# Reading the interface of a minibinder against a STAS/SEC14 domain-containing protein

The target is a STAS/SEC14 domain-containing protein from Aureibacter tunicatorum, or possibly one domain of it: MKKEQFTLYYNPKNKILYQTWIGFMDSEKFKKCCDEILSTCKKHDVIGYISDSKKQSIVPKEGIEYAIKISDEIKKCGVEFEAHVKPDNPFGKLSVLEYYEQKNINGGTINIFNTIQQAEDWINSSRKDLL

The starting design is a 64-residue minibinder: QEEEEEEEEEEEFKAMLKEFNKYVGDFFKKMKKGKSSEAQQEKMKEIIDALIEVMKIMMKEMKQ

The two are predicted to dock like this:
Amino acid sequence: MKKEQFTLYYNPKNKILYQTWIGFMDSEKFKKCCDEILSTCKKHDVIGYISDSKKQSIVPKEGIEYAIKISDEIKKCGVEFEAHVKPDNPFGKLSVLEYYEQKNINGGTINIFNTIQQAEDWINSSRKDLL
Amino acid sequence: QEEEEEEEEEEEFKAMLKEFNKYVGDFFKKMKKGKSSEAQQEKMKEIIDALIEVMKIMMKEMKQ
């Protein structure tokens, strides 16, 4: 059996939503995963999310456009912090570059880290500055 | 069961390549407009690295 390509875990103690992406997904599957993330952000008190794309492959361009729209909707839910873990492969890196480029055009930024721990540290430090 | 998984993996690989080709095509269209930036240079590096990975995979498929 093929390993699960998308997992989602919310930790209510630190209010961080964790996403893990593995391999390639077509645009329809990718969009459904994005919808699940938004739905989870509407159900819980989420302050930030960490997108672990270390093993993610290329994301369809249509999926990148959708992810930008979903990111904007998630921000409207009160989620202040968006963090990504750097892909370890050139396909994933191309996708992050595309996402970053489109995000800048729309006036947003992303923060990219080498590890989940670094992303957690950034979110926790940044939320103290907002309180 | 195993044959079905191999067929699904090959179709997924083909679908992945189709999406990758869109990234490559878009990159060349932007290069034809004559703009070279550090962002475009970074994309070129990753495209080259990705092409090398595809070639490695195809070489293994050709091996008997």

The site on the target has a hydrophobic center formed by F24, I58, P60, P90, F91 and L94, bordered by charged residues including K61, E98 and E101. The binder lays two helices across it. All structures and binding effects described here are predictions, and none has been measured.

Each round makes replacements in the working design, the best so far, and is compared with it. Replacements carry forward only when the variant ranks higher.

## The first helix and the charged border

Round 1. Binder K22 only grazes target K61, while binder K43 forms salt bridges with target E98 and E101. What happens with K22R and K43R?

Prediction: The variant ranks lower. R22 meets target K61 and pairs with E62, and R43 keeps its bridges while reaching target L97. Binder K30 loses its bridge to target E101, and binder E19 moves near the like-charged target E62. These shifts may outweigh the new contacts.

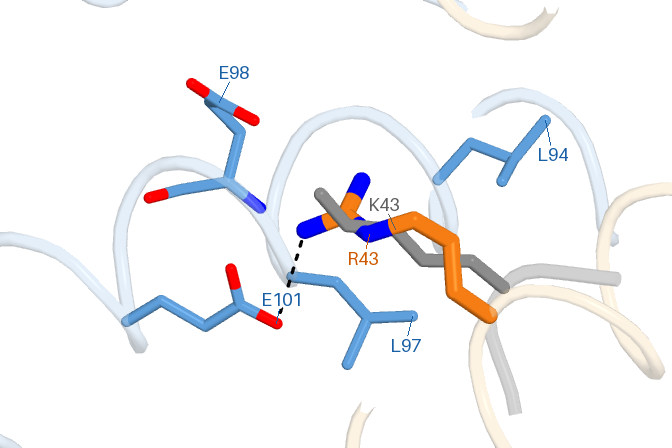
K43R near target L94, L97, E98 and E101, with the old side chain gray, the new one orange and target residues blue. Only one of the repeated predictions is pictured each time, with dashes for its possible hydrogen bonds; the discussion ignores those that don't recur across predictions.

Round 2. Binder E19 rests against target F24 and P60, both nonpolar. How does E19L fare?

Prediction: Computed binding goes down sharply. The binder cannot be placed reliably on the target, so there are no contacts to explain why.

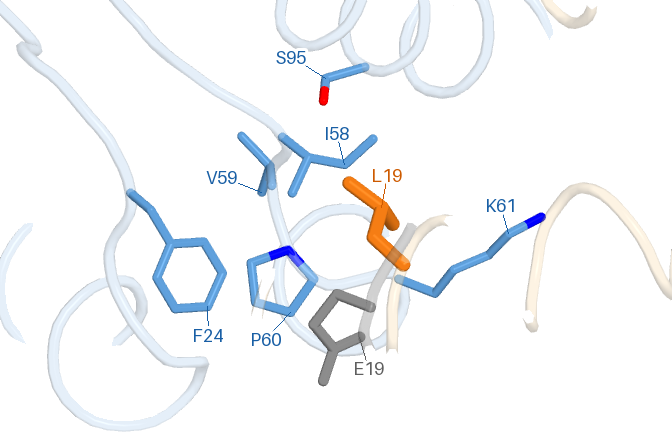
E19L overlaid on the earlier pose, near target F24, I58, P60 and K61.

Round 3. Binder F20 sits among target I58, F91 and L94. What does F20H do?

Prediction: This is a large predicted loss, with no dependable bound arrangement. Histidine is smaller and more polar than phenylalanine, and probably suits this oily patch poorly.

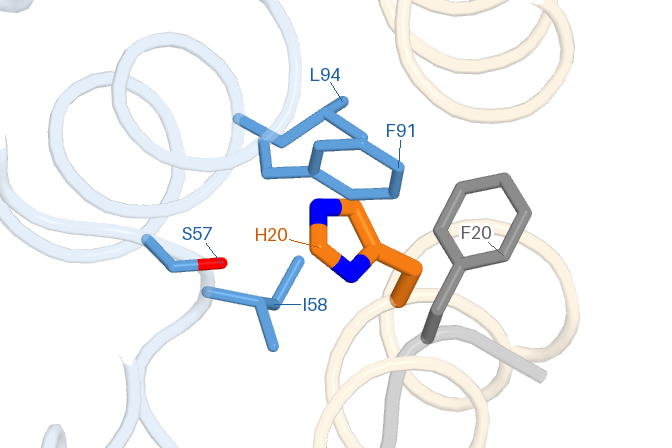
F20H superimposed on the earlier pose, with target S57, I58, F91 and L94.

Round 4. Binder K30 forms a salt bridge with target E101. What follows from K30R, which keeps the charge?

Prediction: The variant is predicted to bind worse. R30 switches to target E98, while binder F20 loses target F91 and binder E42 loses target L97. The cost may lie in this wider rearrangement more than in arginine itself.

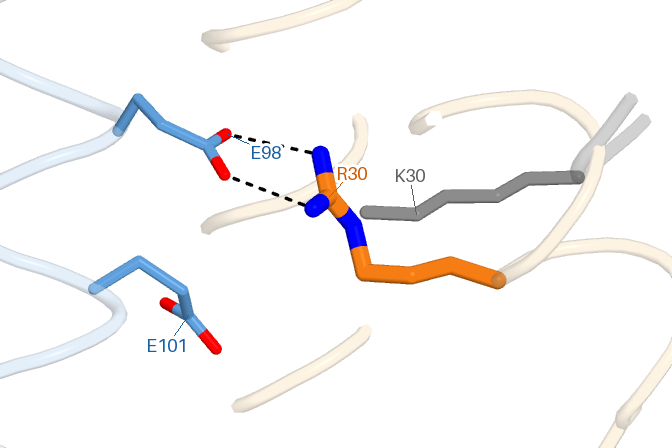
K30R beside target E98 and E101.

## The hydrophobic center and the binder's loop

Round 5. Binder E12 pairs with target K2, hydrogen-bonds to Q5 and touches F24. Binder A50 lies against target P90 and F91. What comes of E12I with A50M?

Prediction: The pair ranks far lower. I12 keeps only target F24, and M50 touches target P90, K93 and L94, while binder E46 and I47 both lose L94. Lost polar bonds, crowding by methionine, or both could be responsible.

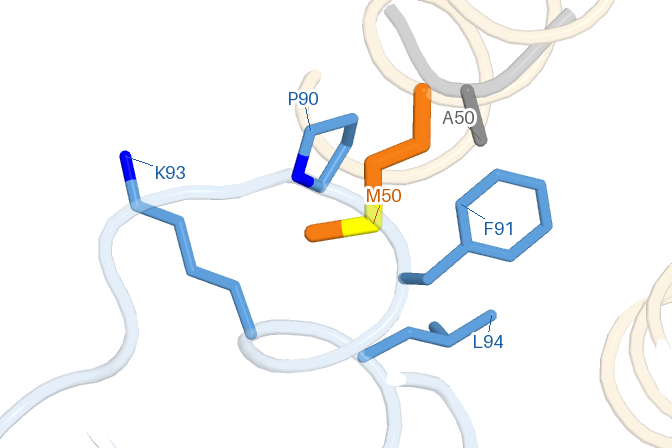
A50M among target P90, F91, K93 and L94.

Round 6. Binder K35, in the loop between the helices, has no lasting contact with the target. Does K35E matter?

Prediction: It ranks higher, and K35E joins the working design. Binder K43 now touches target L94, and binder E46 reaches target P90. E35 itself lies near target E101, a like charge, so its own contacts do not explain the gain. Reversing the loop's charge may alter how the second helix settles.

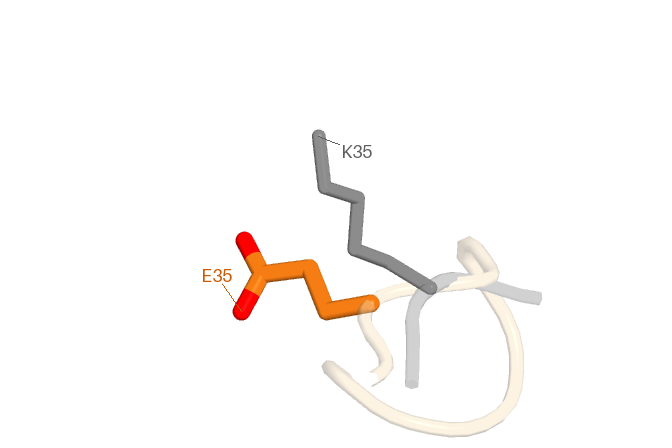
K35E, with no target residue near enough to draw.

Round 7. Binder E19 still touches target F24 and P60. How does E19V, with its short, branched side chain, compare?

Prediction: It is predicted to be strongly deleterious. As with leucine, no trustworthy complex emerges, leaving the cause open.

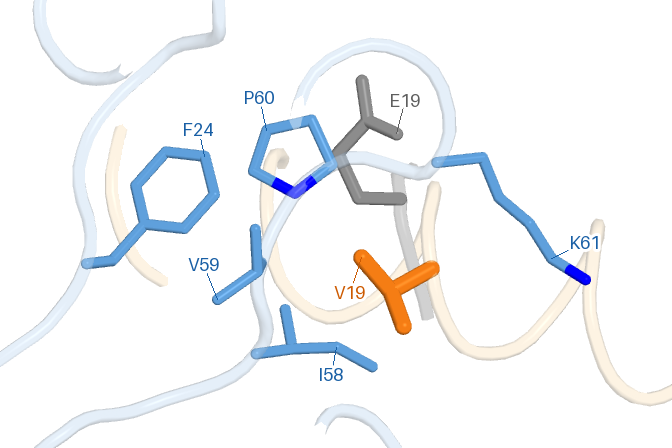
E19V overlaid on the earlier pose, near target F24, I58, P60 and K61.

Round 8. Binder F20 contacts target F91 and L94, and binder A50 contacts target P90 and F91. What if F20G shrinks one while A50I enlarges the other?

Prediction: Computed binding falls steeply. G20 scarcely reaches target I58 and F91, and I50 trades target F91 for K93 and L94, keeping P90. Glycine removes the ring and tends to destabilize helices, though the bulk at position 50 may also contribute.

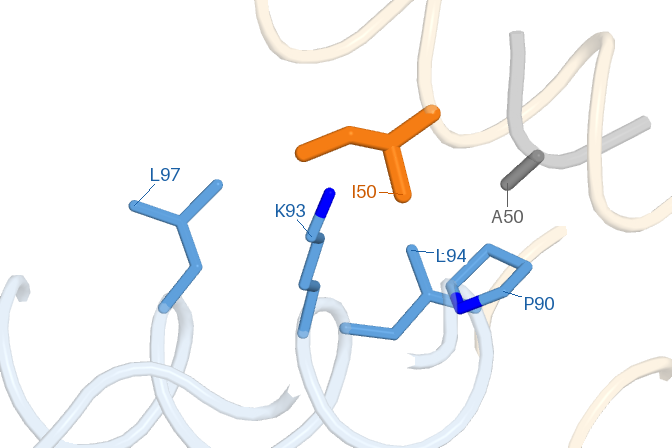
A50I near target P90, K93, L94 and L97, with the old binder laid onto the new pose.

Round 9. Binder A50 meets target P90 and F91, and binder E53 also leans on F91. What is the effect of A50N with E53D?

Prediction: The result is a large predicted loss. N50 touches target P90, K93 and L94, and D53 touches P90. Both lose target F91, as does binder F20. Short polar side chains may cover this aromatic ring poorly, but their separate effects are unknown.

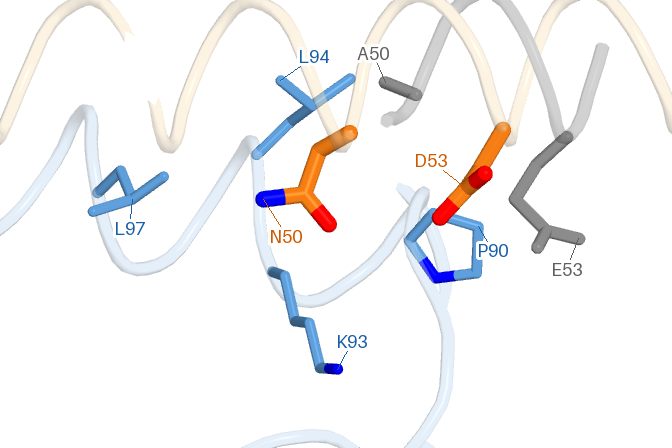
A50N and E53D near target P90, K93, L94 and L97, with the old binder superimposed on the new pose.

Round 10. Binder M16 spans target F24, I58 and F91, while binder A50 faces target P90 and F91. Where do M16L and A50W leave the design?

Prediction: It is predicted to bind much worse. L16 retains target I58 and F91 but misses F24. W50 keeps alanine's partners, yet binder V54 loses target F91. Leucine may lack methionine's reach, and tryptophan may hold the helix away from the surface.

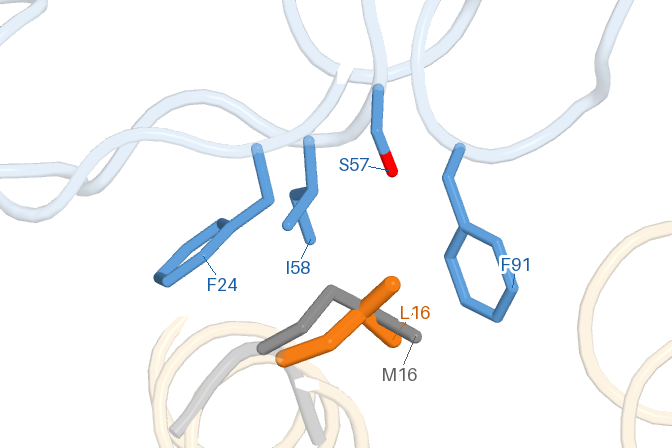
M16L with target F24, S57, I58 and F91.

Round 11. Binder Y23 touches target I58, K61, L94, S95 and E98, and hydrogen-bonds to the backbone of V59. Binder V54 touches target F91. How do Y23W and V54A fare together?

Prediction: They rank lower. W23 keeps only target L94 and loses the hydrogen bond, whereas A54 still reaches target F91 and adds P90. This suggests that tyrosine's shape and hydroxyl are missed, although neither replacement is tested alone.

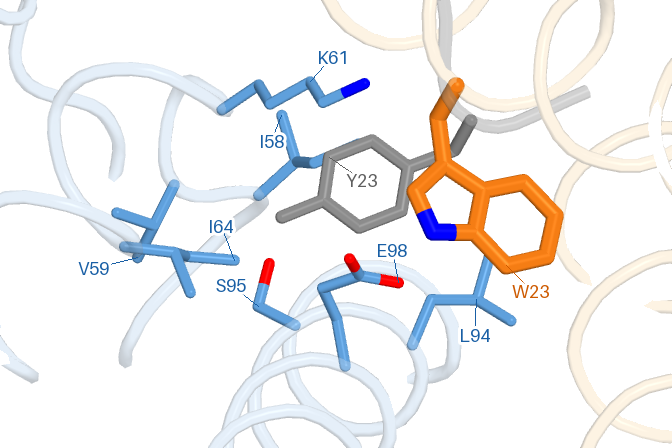
Y23W amid target I58, V59, K61, L94, S95 and E98.

## The flanks of the site

Round 12. Binder E5 hydrogen-bonds to the backbone of target M1, and binder K30 pairs with target E101. What do E5W and K30H change?

Prediction: The pair is predicted to be roughly neutral and is not kept. Neither new residue holds a steady target contact. The lost polar bonds probably contribute little, as is common at an interface's edge, where water competes for them.

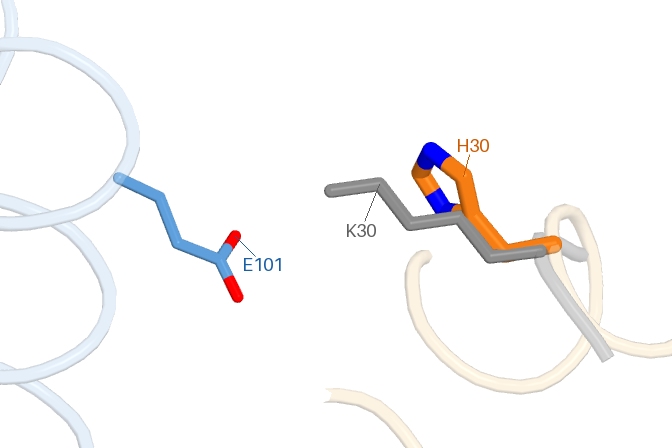
K30H and target E101.

Round 13. Binder E19 lies on target F24 and P60, while binder A39 makes no regular contact. What happens when E19V accompanies A39I?

Prediction: Computed binding goes up, and both replacements enter the working design. V19 nestles against target F24, I58 and P60. I39 touches target E101, and binder Q40 gains a hydrogen bond to it. Only A39I separates this variant from round 7, so it accounts for the reversal, perhaps by steadying a pose in which valine can use its nonpolar neighbors. Whether valine adds anything beyond A39I is untested.

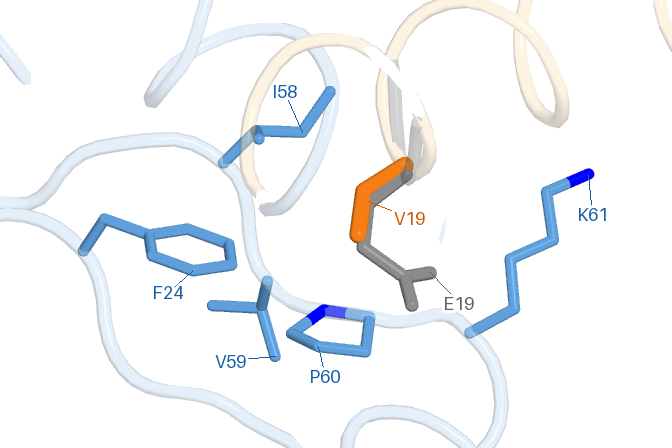
E19V beside target F24, I58, V59, P60 and K61.

## The second helix and its surroundings

Round 14. Binder V54 rests on target F91. What does removing its side chain with V54G do?

Prediction: The variant ranks far lower. G54 only brushes target P90 and F91, and the binder shifts, with its A15, M16 and V19 all leaving target F24. Valine probably helps seat the binder, and glycine may also loosen the helix.

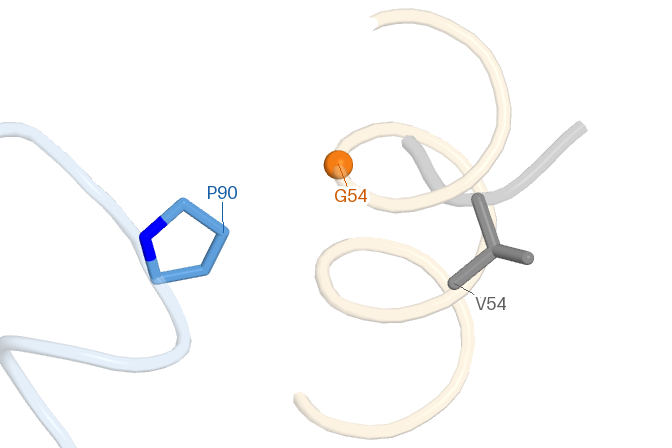
V54G near target P90, with the old binder laid onto the new pose.

Round 15. Binder E46 lies against target P90, K93 and L94. Does E46L alter the ranking?

Prediction: Computed binding stays about level, so E46 remains. L46 has the same partners, while binder I39 gains target L97 and binder K43 loses target L94. The carbon portion of glutamate may already supply the packing this spot can use.

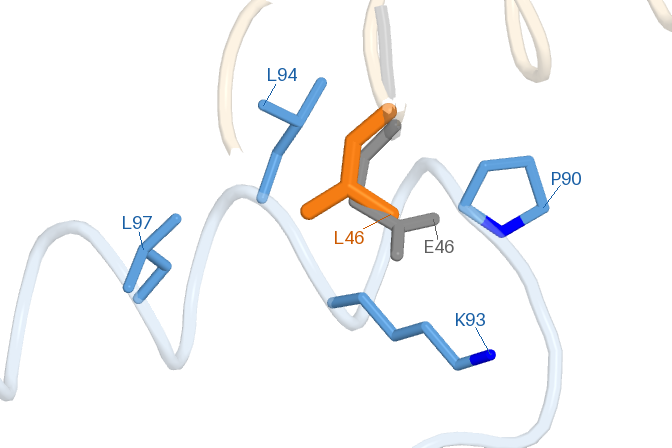
E46L with target P90, K93, L94 and L97.

Round 16. Binder E5 hydrogen-bonds to the backbone of target M1, and binder E53 touches target F91. What follows from E5P with E53Y?

Prediction: The pair is predicted to be strongly deleterious, and its placement is too uncertain to read contacts from. Proline could disturb the first helix, or tyrosine could crowd target F91.

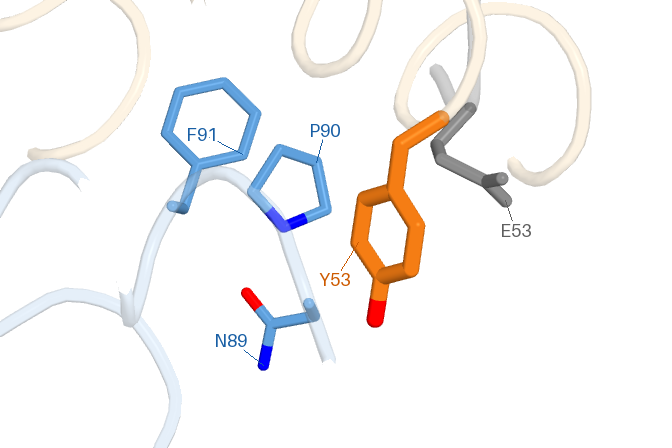
E53Y near target N89, P90 and F91.

Round 17. Binder K30 still pairs with target E101. How does K30R fare in the present working design?

Prediction: It ranks about the same and is not adopted. R30 keeps the bridge to target E101, while binder Q40 loses its hydrogen bond there. The contrast with round 4 suggests that arginine's effect depends on the surrounding sequence.

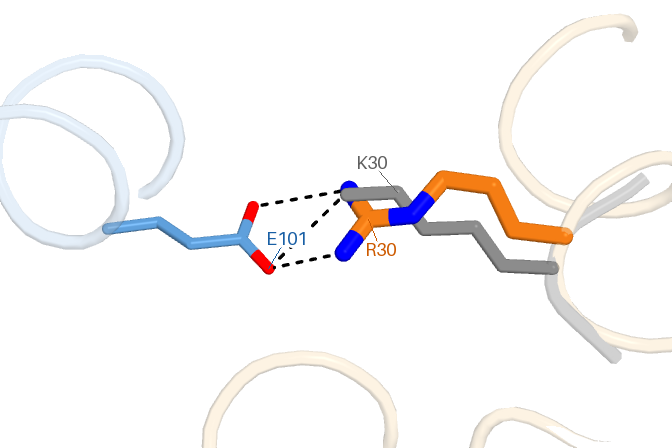
K30R beside target E101.

## The whole interface

The best design carries E19V, K35E and A39I. It ranks higher than the start, and its interface is predicted with confidence.

Its sequence is: QEEEEEEEEEEEFKAMLKVFNKYVGDFFKKMKKGESSEIQQEKMKEIIDALIEVMKIMMKEMKQ

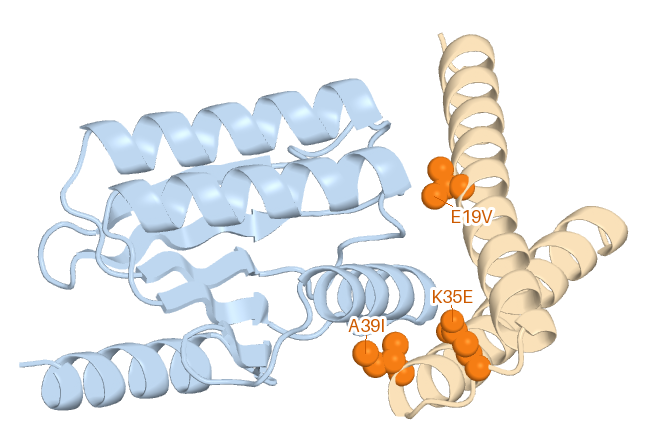
The final complex, with the target pale blue, the binder pale orange and side chains that differ from the start as orange spheres.

The predictions favor a binder that closely covers target F24, I58, F91 and L94. The clearest evidence supports a nonpolar aromatic ring at binder position 20 and a nonpolar side chain such as valine at 54. Paired replacements also point, less directly, to a flexible methionine at 16, a tyrosine at 23 that bonds to the target backbone, glutamate at 53 and a small alanine at 50. Every larger residue tried at 50 comes with a large predicted loss, though always alongside another replacement.

Near target E98 and E101, the favored binder has glutamate at 35, isoleucine at 39 and lysine at 43. Binder positions 30 and 46 can tolerate some change, without a predicted gain. The predictions argue against glycine or histidine in place of the central phenylalanine, glycine at 54, added bulk at 50, and leucine or valine introduced alone at 19, where valine is favored only together with I39.